# Side-chain replacements in an antibody Fv against a VOC family protein

The target was a VOC family protein from Actinomycetota.

Target sequence: MASFPALTHVAVTVSDLTASIEWYTRVFGAPPVLDEDEESGSYHHAVFALGGGTMFGLHAHTGAAPSGTFDERQVGLDHIAFGCTAAELEQWRSRLDELDIAHGGIKAAAYGSGLSFRDPDNIALEFFAPPG

Starting Fv (heavy chain H: and light chain L:, each numbered sequentially): VH: QVQLQQSGAELVRPGTSVKVSCKASGYDLTSYYIQWIKQRPGQGLEWIGVIAPGNGVTDYNANFKGKATLTADKSSSIVYMQLSSLTSDDSAVYFCARNGHKNNHIFAYWGQGTTLTVSS VL: DVVMTQTPLSLPVSLGDQASISCSSSQSLSSGWPKSYLHWYLQKPGQSPKLLIYKKSNRASGVPDRFSGSGSGTYFTLKISRVEAEDLGVYFCSQVHLLTTTFGGGTKLEIK

The predicted pose of the binder on its target:
């Protein structure tokens, strides 16, 4: 039996796709590899290719106006973390400052260090470095 | 305006390496892909690979893995392609190209090409 | 890997003729996830290629309306309703899937 497969992509719903594409392009350092209406017409999506073959999607659904702001305390998604080294974490802090993106600073713990920030819809994002 | 200015023609010997440059201007290098394309004399276009200079991610045509290496220097706005273990089959014109602003699946801006001649 | 095949390899025409160039793929461009995109480029002698048609049927900026693209699945066509001297050169189709690109072998449009 094969190992359980790796996570290949996540998608988040956003309120303003054009603004979110611009924001994520600046953070990811590359534009989407796909940006179009999904075939059924249920939503428009933009897909970013990340390292290691993982993809990150932005969805704008048709028909319903977006309601509310992301709140990690509601049942569902709490946050999304991107893995890096401790040295890279410092570089990412500097990069967020260059981009004028607010963040929580690097927080160290026994299990690793994290750098938390928010996308335009308040979706919780993190760079995470294991100890070392 | 967007410009991709490539380094000049190269005449090199077999077995050596060469590094071709593509200097980008008129836009933020870190928000776009740069592609590289090979064209042998009188022949078609062959995709070599892509780099996202903003994050360093690369992908290569299987035929060029181990042959081509793409790197970027964000501070100088230059992308490089290094070709190793050169043979006469590597003699070609090499283009860099950038994707379009609203459609990252097209090669909207092309460099002028760099001619590489590998001869003994 | 997707293989793109263009026909014909050479297309001799008289000025004013209609021209039609075909591009076929070894697998459907619409059946995978994410789907693939089909584009057309023109390379005039001594020049870099230039985008002509993107996403099958959309003309790039400055491209005259005598150029049209169509197709789906595995078969795509570029048409020129009235060939002018400035249209001569080599036409390439390309397939793009995520970060990877495959070009067709090219079709040379030339005067009879």
């Amino acid at each position: 039996m094969a190992s359980f497969p790796a996570l290949t992509h996540v998608a988040v719903t956003v309120s303003d796709l054009t603004a979110s594409i611009e924001w994520y392009t600046r953070v990811f350092g590359a534009p989407p590899v796909l940006d179009e209406d999904e075939e059924s017409g249920s939503y428009h999506h933009a897909v970013f290719a990340l390292g290691g073959g993982t993809m990150f999607g932005l969805h704008a659904h048709t028909g319903a106006a977006p309601s509310g702001t992301f709140d990690e305390r509601q049942v569902g998604l709490d946050h999304i973390a991107f893995g890096c080294t401790a040295a890279e974490l410092e570089q990412w802090r500097s990069r967020l400052d260059e981009l004028d993106i607010a963040h929580g600073g690097i927080k160290a713990a026994a299990y690793g260090s994290g750098l938390s920030f928010r996308d335009p819809d308040n979706i919780a994002l993190e760079f995470f470095a294991p100890p070392g | 305006q967007v410009q991709l200015q490539q380094s000049g023609a190269e005449l090199v010997r077999p077995g050596t390496s060469v590094k071709v440059s593509c200097k980008a201007s008129g836009y933020d290098l870190t928000s776009y892909y740069i592609q590289w394309i090979k064209q042998r004399p009188g022949q078609g276009l062959e995709w070599i690979g892509v780099i996202a200079p903003g994050n360093g991610v690369t992908d290569y045509n299987a035929n060029f893995k181990g042959k081509a290496t793409l790197t970027a220097d964000k501070s100088s706005s230059i992308v490089y392609m290094q070709l190793s273990s050169l043979t006469s089959d590597d003699s070609a014109v090499y283009f860099c190209a950038r994707n379009g602003h609203k459609n990252n699946h097209i090669f909207a801006y092309w460099g002028q090409g760099t001619t590489l001649t590998v001869s003994s | 890997d997707v293989v793109m095949t263009q026909t014909p390899l050479s297309l001799p025409v008289s000025l004013g003729d209609q021209a039609s160039i075909s591009c076929s793929s070894s697998q459907s461009l619409s059946s995978g996830w994410p789907k693939s995109y089909l584009h057309w480029y023109l390379q005039k002698p001594g020049q870099s290629p230039k985008l002509l048609i993107y996403k099958k049927s959309n003309r790039a900026s400055g491209v005259p309306d005598r150029f049209s693209g169509s197709g789906s699945g595995t078969y795509f066509t570029l048409k020129i309703s009235r060939v002018e001297a400035e249209d001569l050169g080599v036409y390439f189709c390309s397939q793009v899937h995520l970060l990877t690109t495959t070009f067709g072998g090219g079709t040379k449009l030339e005067i009879k």

All structures and effects on binding were computed rather than measured, and reflect how a structure prediction model judged the interface.

## Contacts around target residues 28–36

Given H:N99L + L:Y37F, the model expected essentially unaltered binding. H:N99, in CDR-H3, had only grazed target P31, and leucine made no steady contact. In CDR-L1, removing the L:Y37 hydroxyl cost a hydrogen bond to target E36, but the ring stayed against E36 and also met target L34, perhaps compensating. The starting design remained the incumbent.

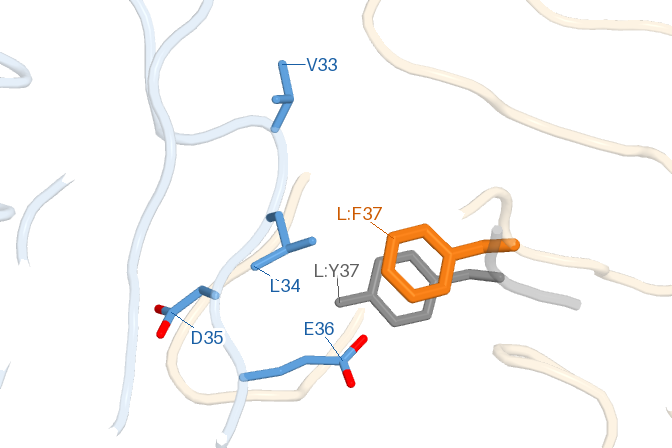
L:Y37F near target L34 and E36, with the old side chain gray, the new one orange and target residues blue. Throughout, dashed lines are the polar contacts of just the one model drawn; the text counts only contacts that most of the models share.

With L:K55R + L:L98S in place, predicted binding was far worse, and the mutant could not be placed reliably. L:K55, in CDR-L2, had made no steady contact, whereas L:L98, in CDR-L3, had rested on target V33 and M55. A small polar serine probably suited that nonpolar patch poorly, although its effect was not isolated.

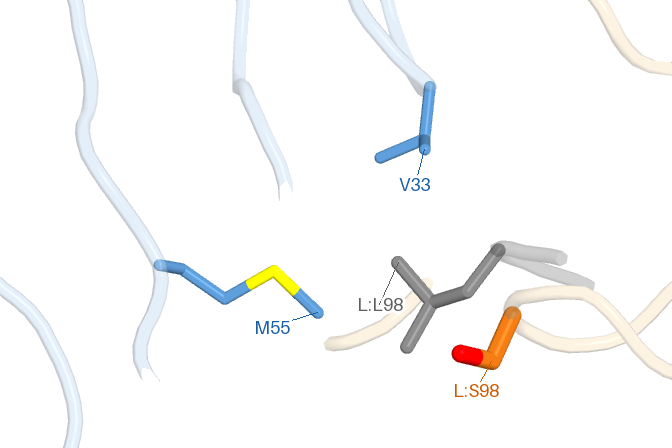
L:L98S with target V33 and M55.

After H:S31T + H:N55H, the complex was predicted to form far less readily, with no dependable arrangement emerging. H:S31, in CDR-H1, had brushed target T25 and P31. H:N55, in CDR-H2, had hydrogen-bonded to the target F28 backbone, a geometry that a bulkier ring may not reproduce.

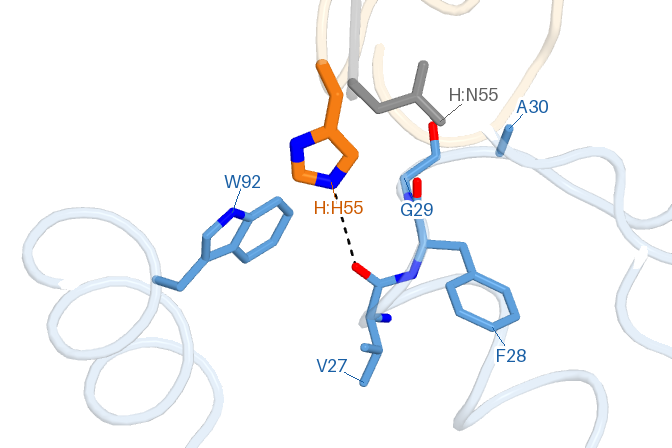
H:N55H with target F28, G29 and A30.

For H:H105Y + L:L99E, the model expected greatly diminished binding and again found no credible pose. H:H105, in CDR-H3, had hydrogen-bonded to the target V33 backbone and touched target L34, while L:L99, in CDR-L3, lay against V33. A larger ring or a charge beside these nonpolar residues could have been responsible.

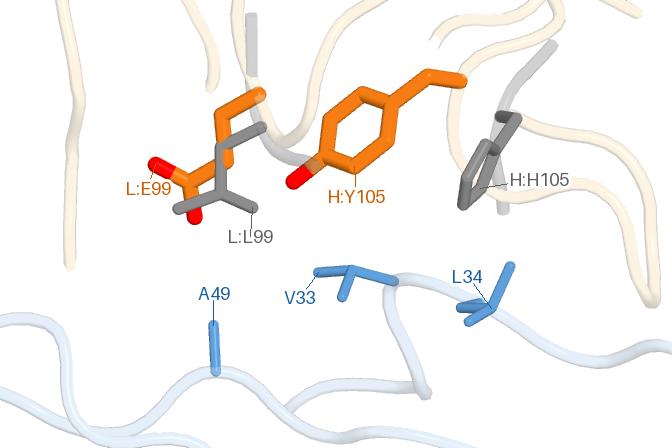
H:H105Y + L:L99E with target V33, L34 and A49.

## CDR-H3 and CDR-L1

Carrying H:H105M + L:P34V, the binder was predicted to bind far better, and this mutant became the incumbent. Methionine gave up the histidine's backbone hydrogen bond for nonpolar contact with target V33. L:V34, in CDR-L1, met target L34 and H45, whereas proline had touched target M55. Elsewhere, H:Y33 and H:N55 gained hydrogen bonds to the backbone of target P31 and G29, respectively, while H:N104 lost its bond to target P32. The interface seemed to have resettled, and neither replacement could be credited alone.

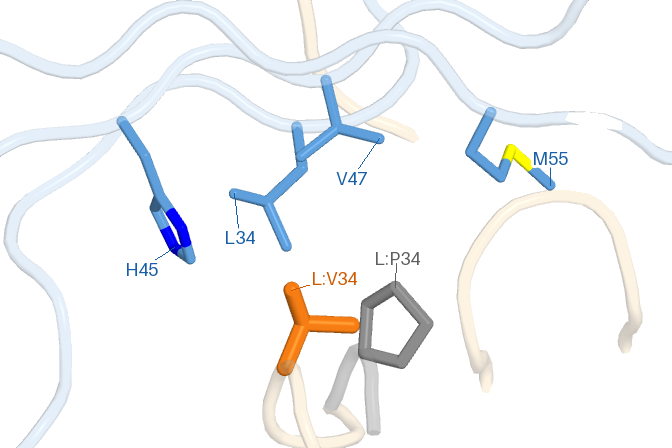
L:P34V with target L34, H45, V47 and M55.

Upon H:H101E + H:F107I, the modelled complex formed more readily, and both replacements were carried forward. Neither CDR-H3 position touched the target steadily before or after. However, H:N103 gained a backbone-to-backbone hydrogen bond with target L34, and L:K35 a salt bridge with target E39, although L:L98 left target V33. The benefit may have arisen indirectly, through loop shape.

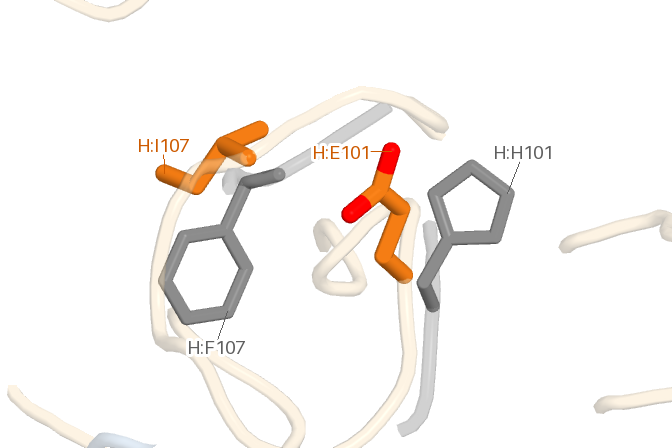
H:H101E + H:F107I, with no target residue close enough to be drawn.

Given H:N104L + L:Y37K, expected binding was greatly diminished, so the incumbent stood. Leucine lost the light contact of H:N104 with target P32 and V33. Lysine replaced ring packing on target E36 with a salt bridge, but L:K55 lost the salt bridge it had by then formed with that glutamate, suggesting competition. H:N103 also lost its backbone bonds to target L34 and D35.

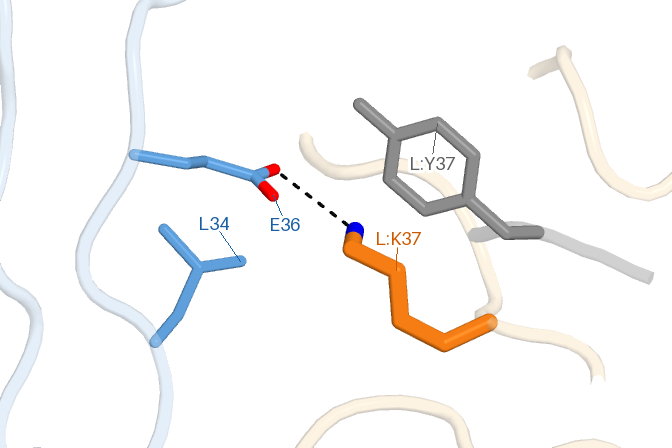
L:Y37K with target L34 and E36.

With H:E101D + H:M105T, the binder was predicted to bind far worse. H:101 still lacked steady contact, and threonine scarcely reached target V33, which methionine had covered. H:N103 lost its contact with target P32 and its backbone bonds to target L34 and D35. Either shortened side chain might have unsettled CDR-H3.

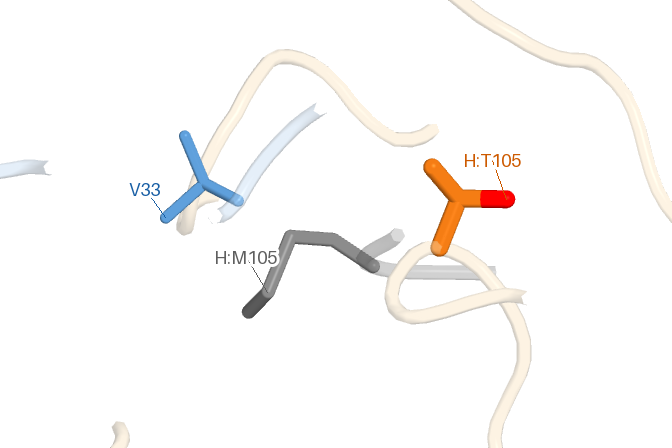
H:M105T with target V33.

After H:N104I + L:Y37H, the complex was expected to form about as readily as the incumbent's, which was retained. Isoleucine skimmed target P32 through D35, only a little further than asparagine had. Histidine kept a ring against target E36 and added a hydrogen bond to it, without evident net benefit in this pairing.

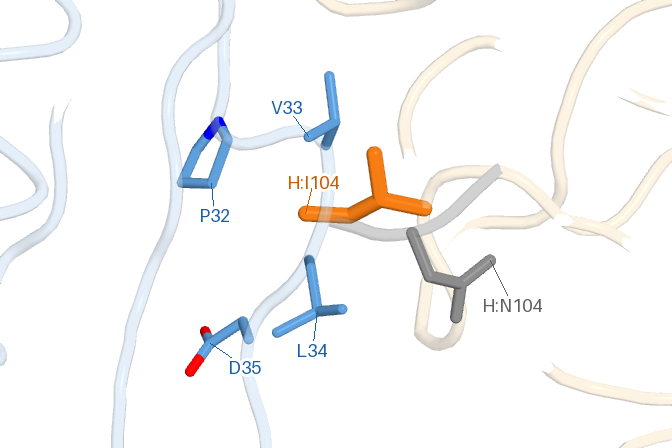
H:N104I with target P32, V33, L34 and D35.

## The light-chain loops and their heavy-chain neighbours

For L:K35L + L:L99Y, the model expected diminished binding. At L:35, in CDR-L1, leucine still touched target E39 but could not form lysine's salt bridge. Tyrosine met the same target residues as L:L99, V33 and A49, so its bulk added no new partner. Either the lost charge or the larger side chain may have mattered.

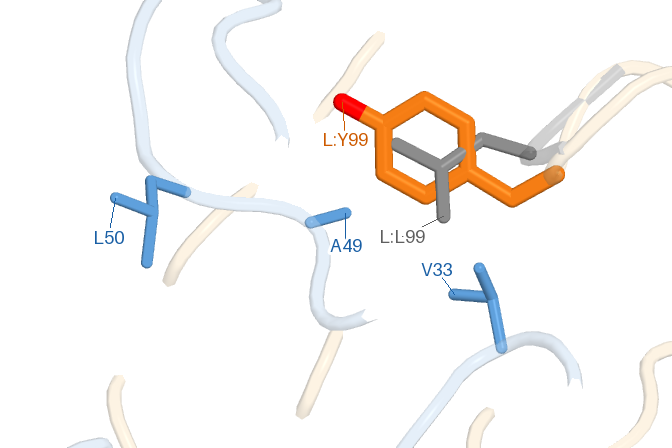
L:L99Y with target V33, A49 and L50.

Bearing H:N55T + L:W33Y, the binder was predicted to bind far worse. Threonine hydrogen-bonded to the backbone of target G29 but lost the asparagine's bond to target F28. In CDR-L1, tyrosine preserved the contacts of L:W33 with target H9, V47 and M55 and added a hydrogen bond to target H59. These modest changes did not explain so large a decline, though H:N55 had now been replaced in two poorly faring mutants.

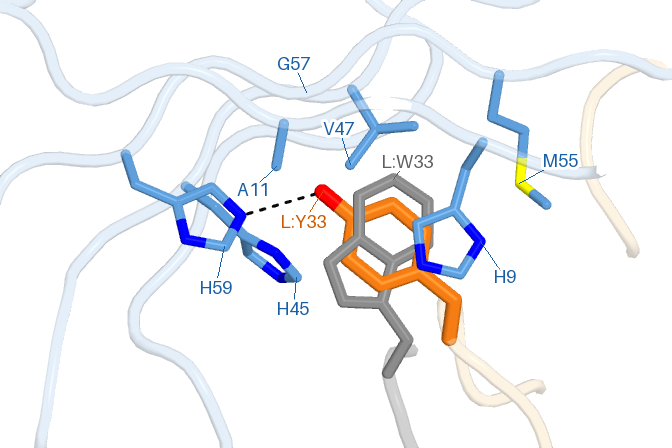
L:W33Y with target H9, V47, M55 and H59.

Following H:D28T + L:Y37H, the complex was predicted to form more readily, and this mutant became the incumbent. H:28, in CDR-H1, made no steady contact as either residue. Histidine again added a hydrogen bond to target E36, and L:L98 regained target V33, while L:K35 lost its salt bridge to target E39. Because L:Y37H had brought no gain alongside H:N104I, its partner evidently mattered. Removing a negative charge facing an acidic target might have helped.

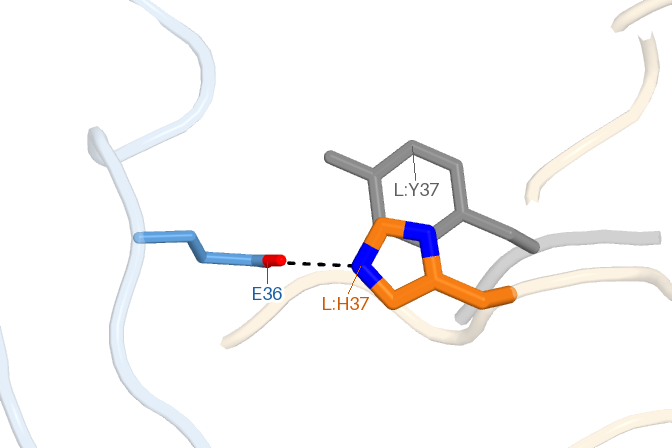
L:Y37H with target E36.

Given H:N103D + L:L98M, expected binding was greatly diminished. H:N103 had lain against target P32 and D35, bonding backbone to backbone with target L34 and D35 and making a further hydrogen bond to D35. Aspartate hardly contacted D35, consistent with repulsion between carboxylates. Methionine extended the contacts of L:98 from target V33 and M55 to V47 and A49, but the mutant as a whole did not benefit.

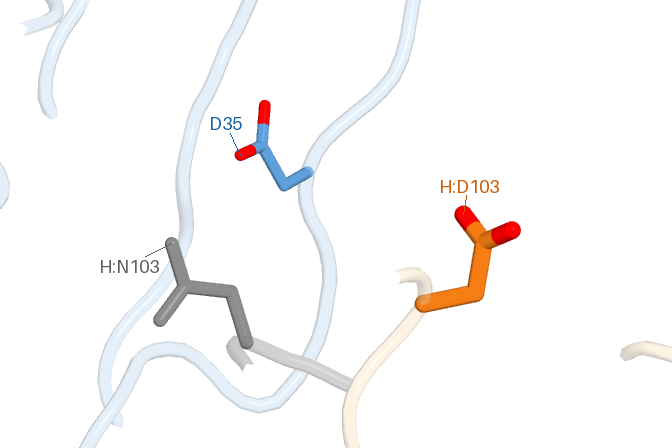
H:N103D with target D35, the old binder laid onto the new pose.

With H:M105I + L:W33S in place, predicted binding was about the same, and the incumbent stayed. Isoleucine maintained nonpolar contact with target V33. Serine abandoned the tryptophan's contacts with target H9, V47 and M55, and only brushed target E38, E39, Y43 and H45. The contacts did not explain why this loss was tolerated.

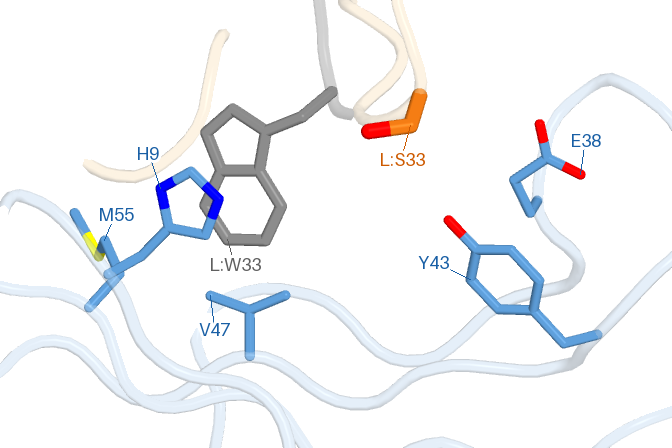
L:W33S with target H9, E38, Y43, V47 and M55.

## The interface as a whole

The best design carried H:D28T + H:H101E + H:H105M + H:F107I + L:P34V + L:Y37H. Its interface was modelled confidently, and its predicted binding far exceeded that of the starting design.

Final Fv: VH: QVQLQQSGAELVRPGTSVKVSCKASGYTLTSYYIQWIKQRPGQGLEWIGVIAPGNGVTDYNANFKGKATLTADKSSSIVYMQLSSLTSDDSAVYFCARNGEKNNMIIAYWGQGTTLTVSS VL: DVVMTQTPLSLPVSLGDQASISCSSSQSLSSGWVKSHLHWYLQKPGQSPKLLIYKKSNRASGVPDRFSGSGSGTYFTLKISRVEAEDLGVYFCSQVHLLTTTFGGGTKLEIK

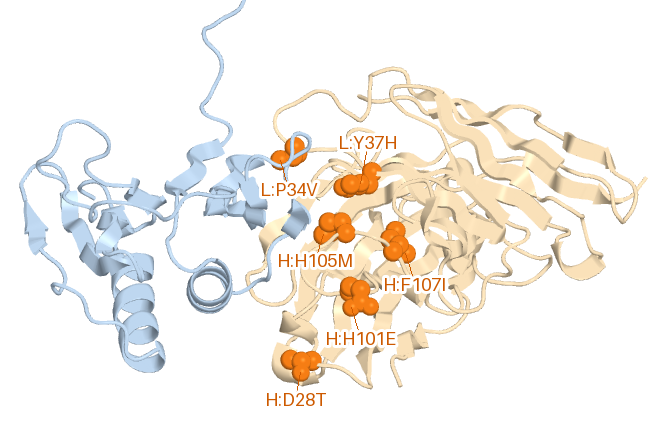
The final complex, with the target pale blue, the binder pale orange and side chains differing from the start as orange spheres.

The predictions favored a binder that combined backbone hydrogen bonds along target F28–D35 with nonpolar cover of target V33, A49 and M55. Asparagine at H:55 and H:103, and tyrosine at H:33, supplied the hydrogen bonds. Methionine or isoleucine at H:105 and leucine at L:98 and L:99 supplied the cover. L:V34 met target H45, whereas the tryptophan at L:33 appeared dispensable in at least one setting. Target E36 was suited by a ring at L:37, histidine in the best design, alongside the charge of L:K55, and lysine was favored at L:35 near target E39.

The predictions disfavored mutants with a carboxylate facing target D35, a second lysine at target E36, a replaced H:N55, or small polar, charged or bulky aromatic substitutes around target V33. Because every replacement was made in a pair, these preferences remained inferences.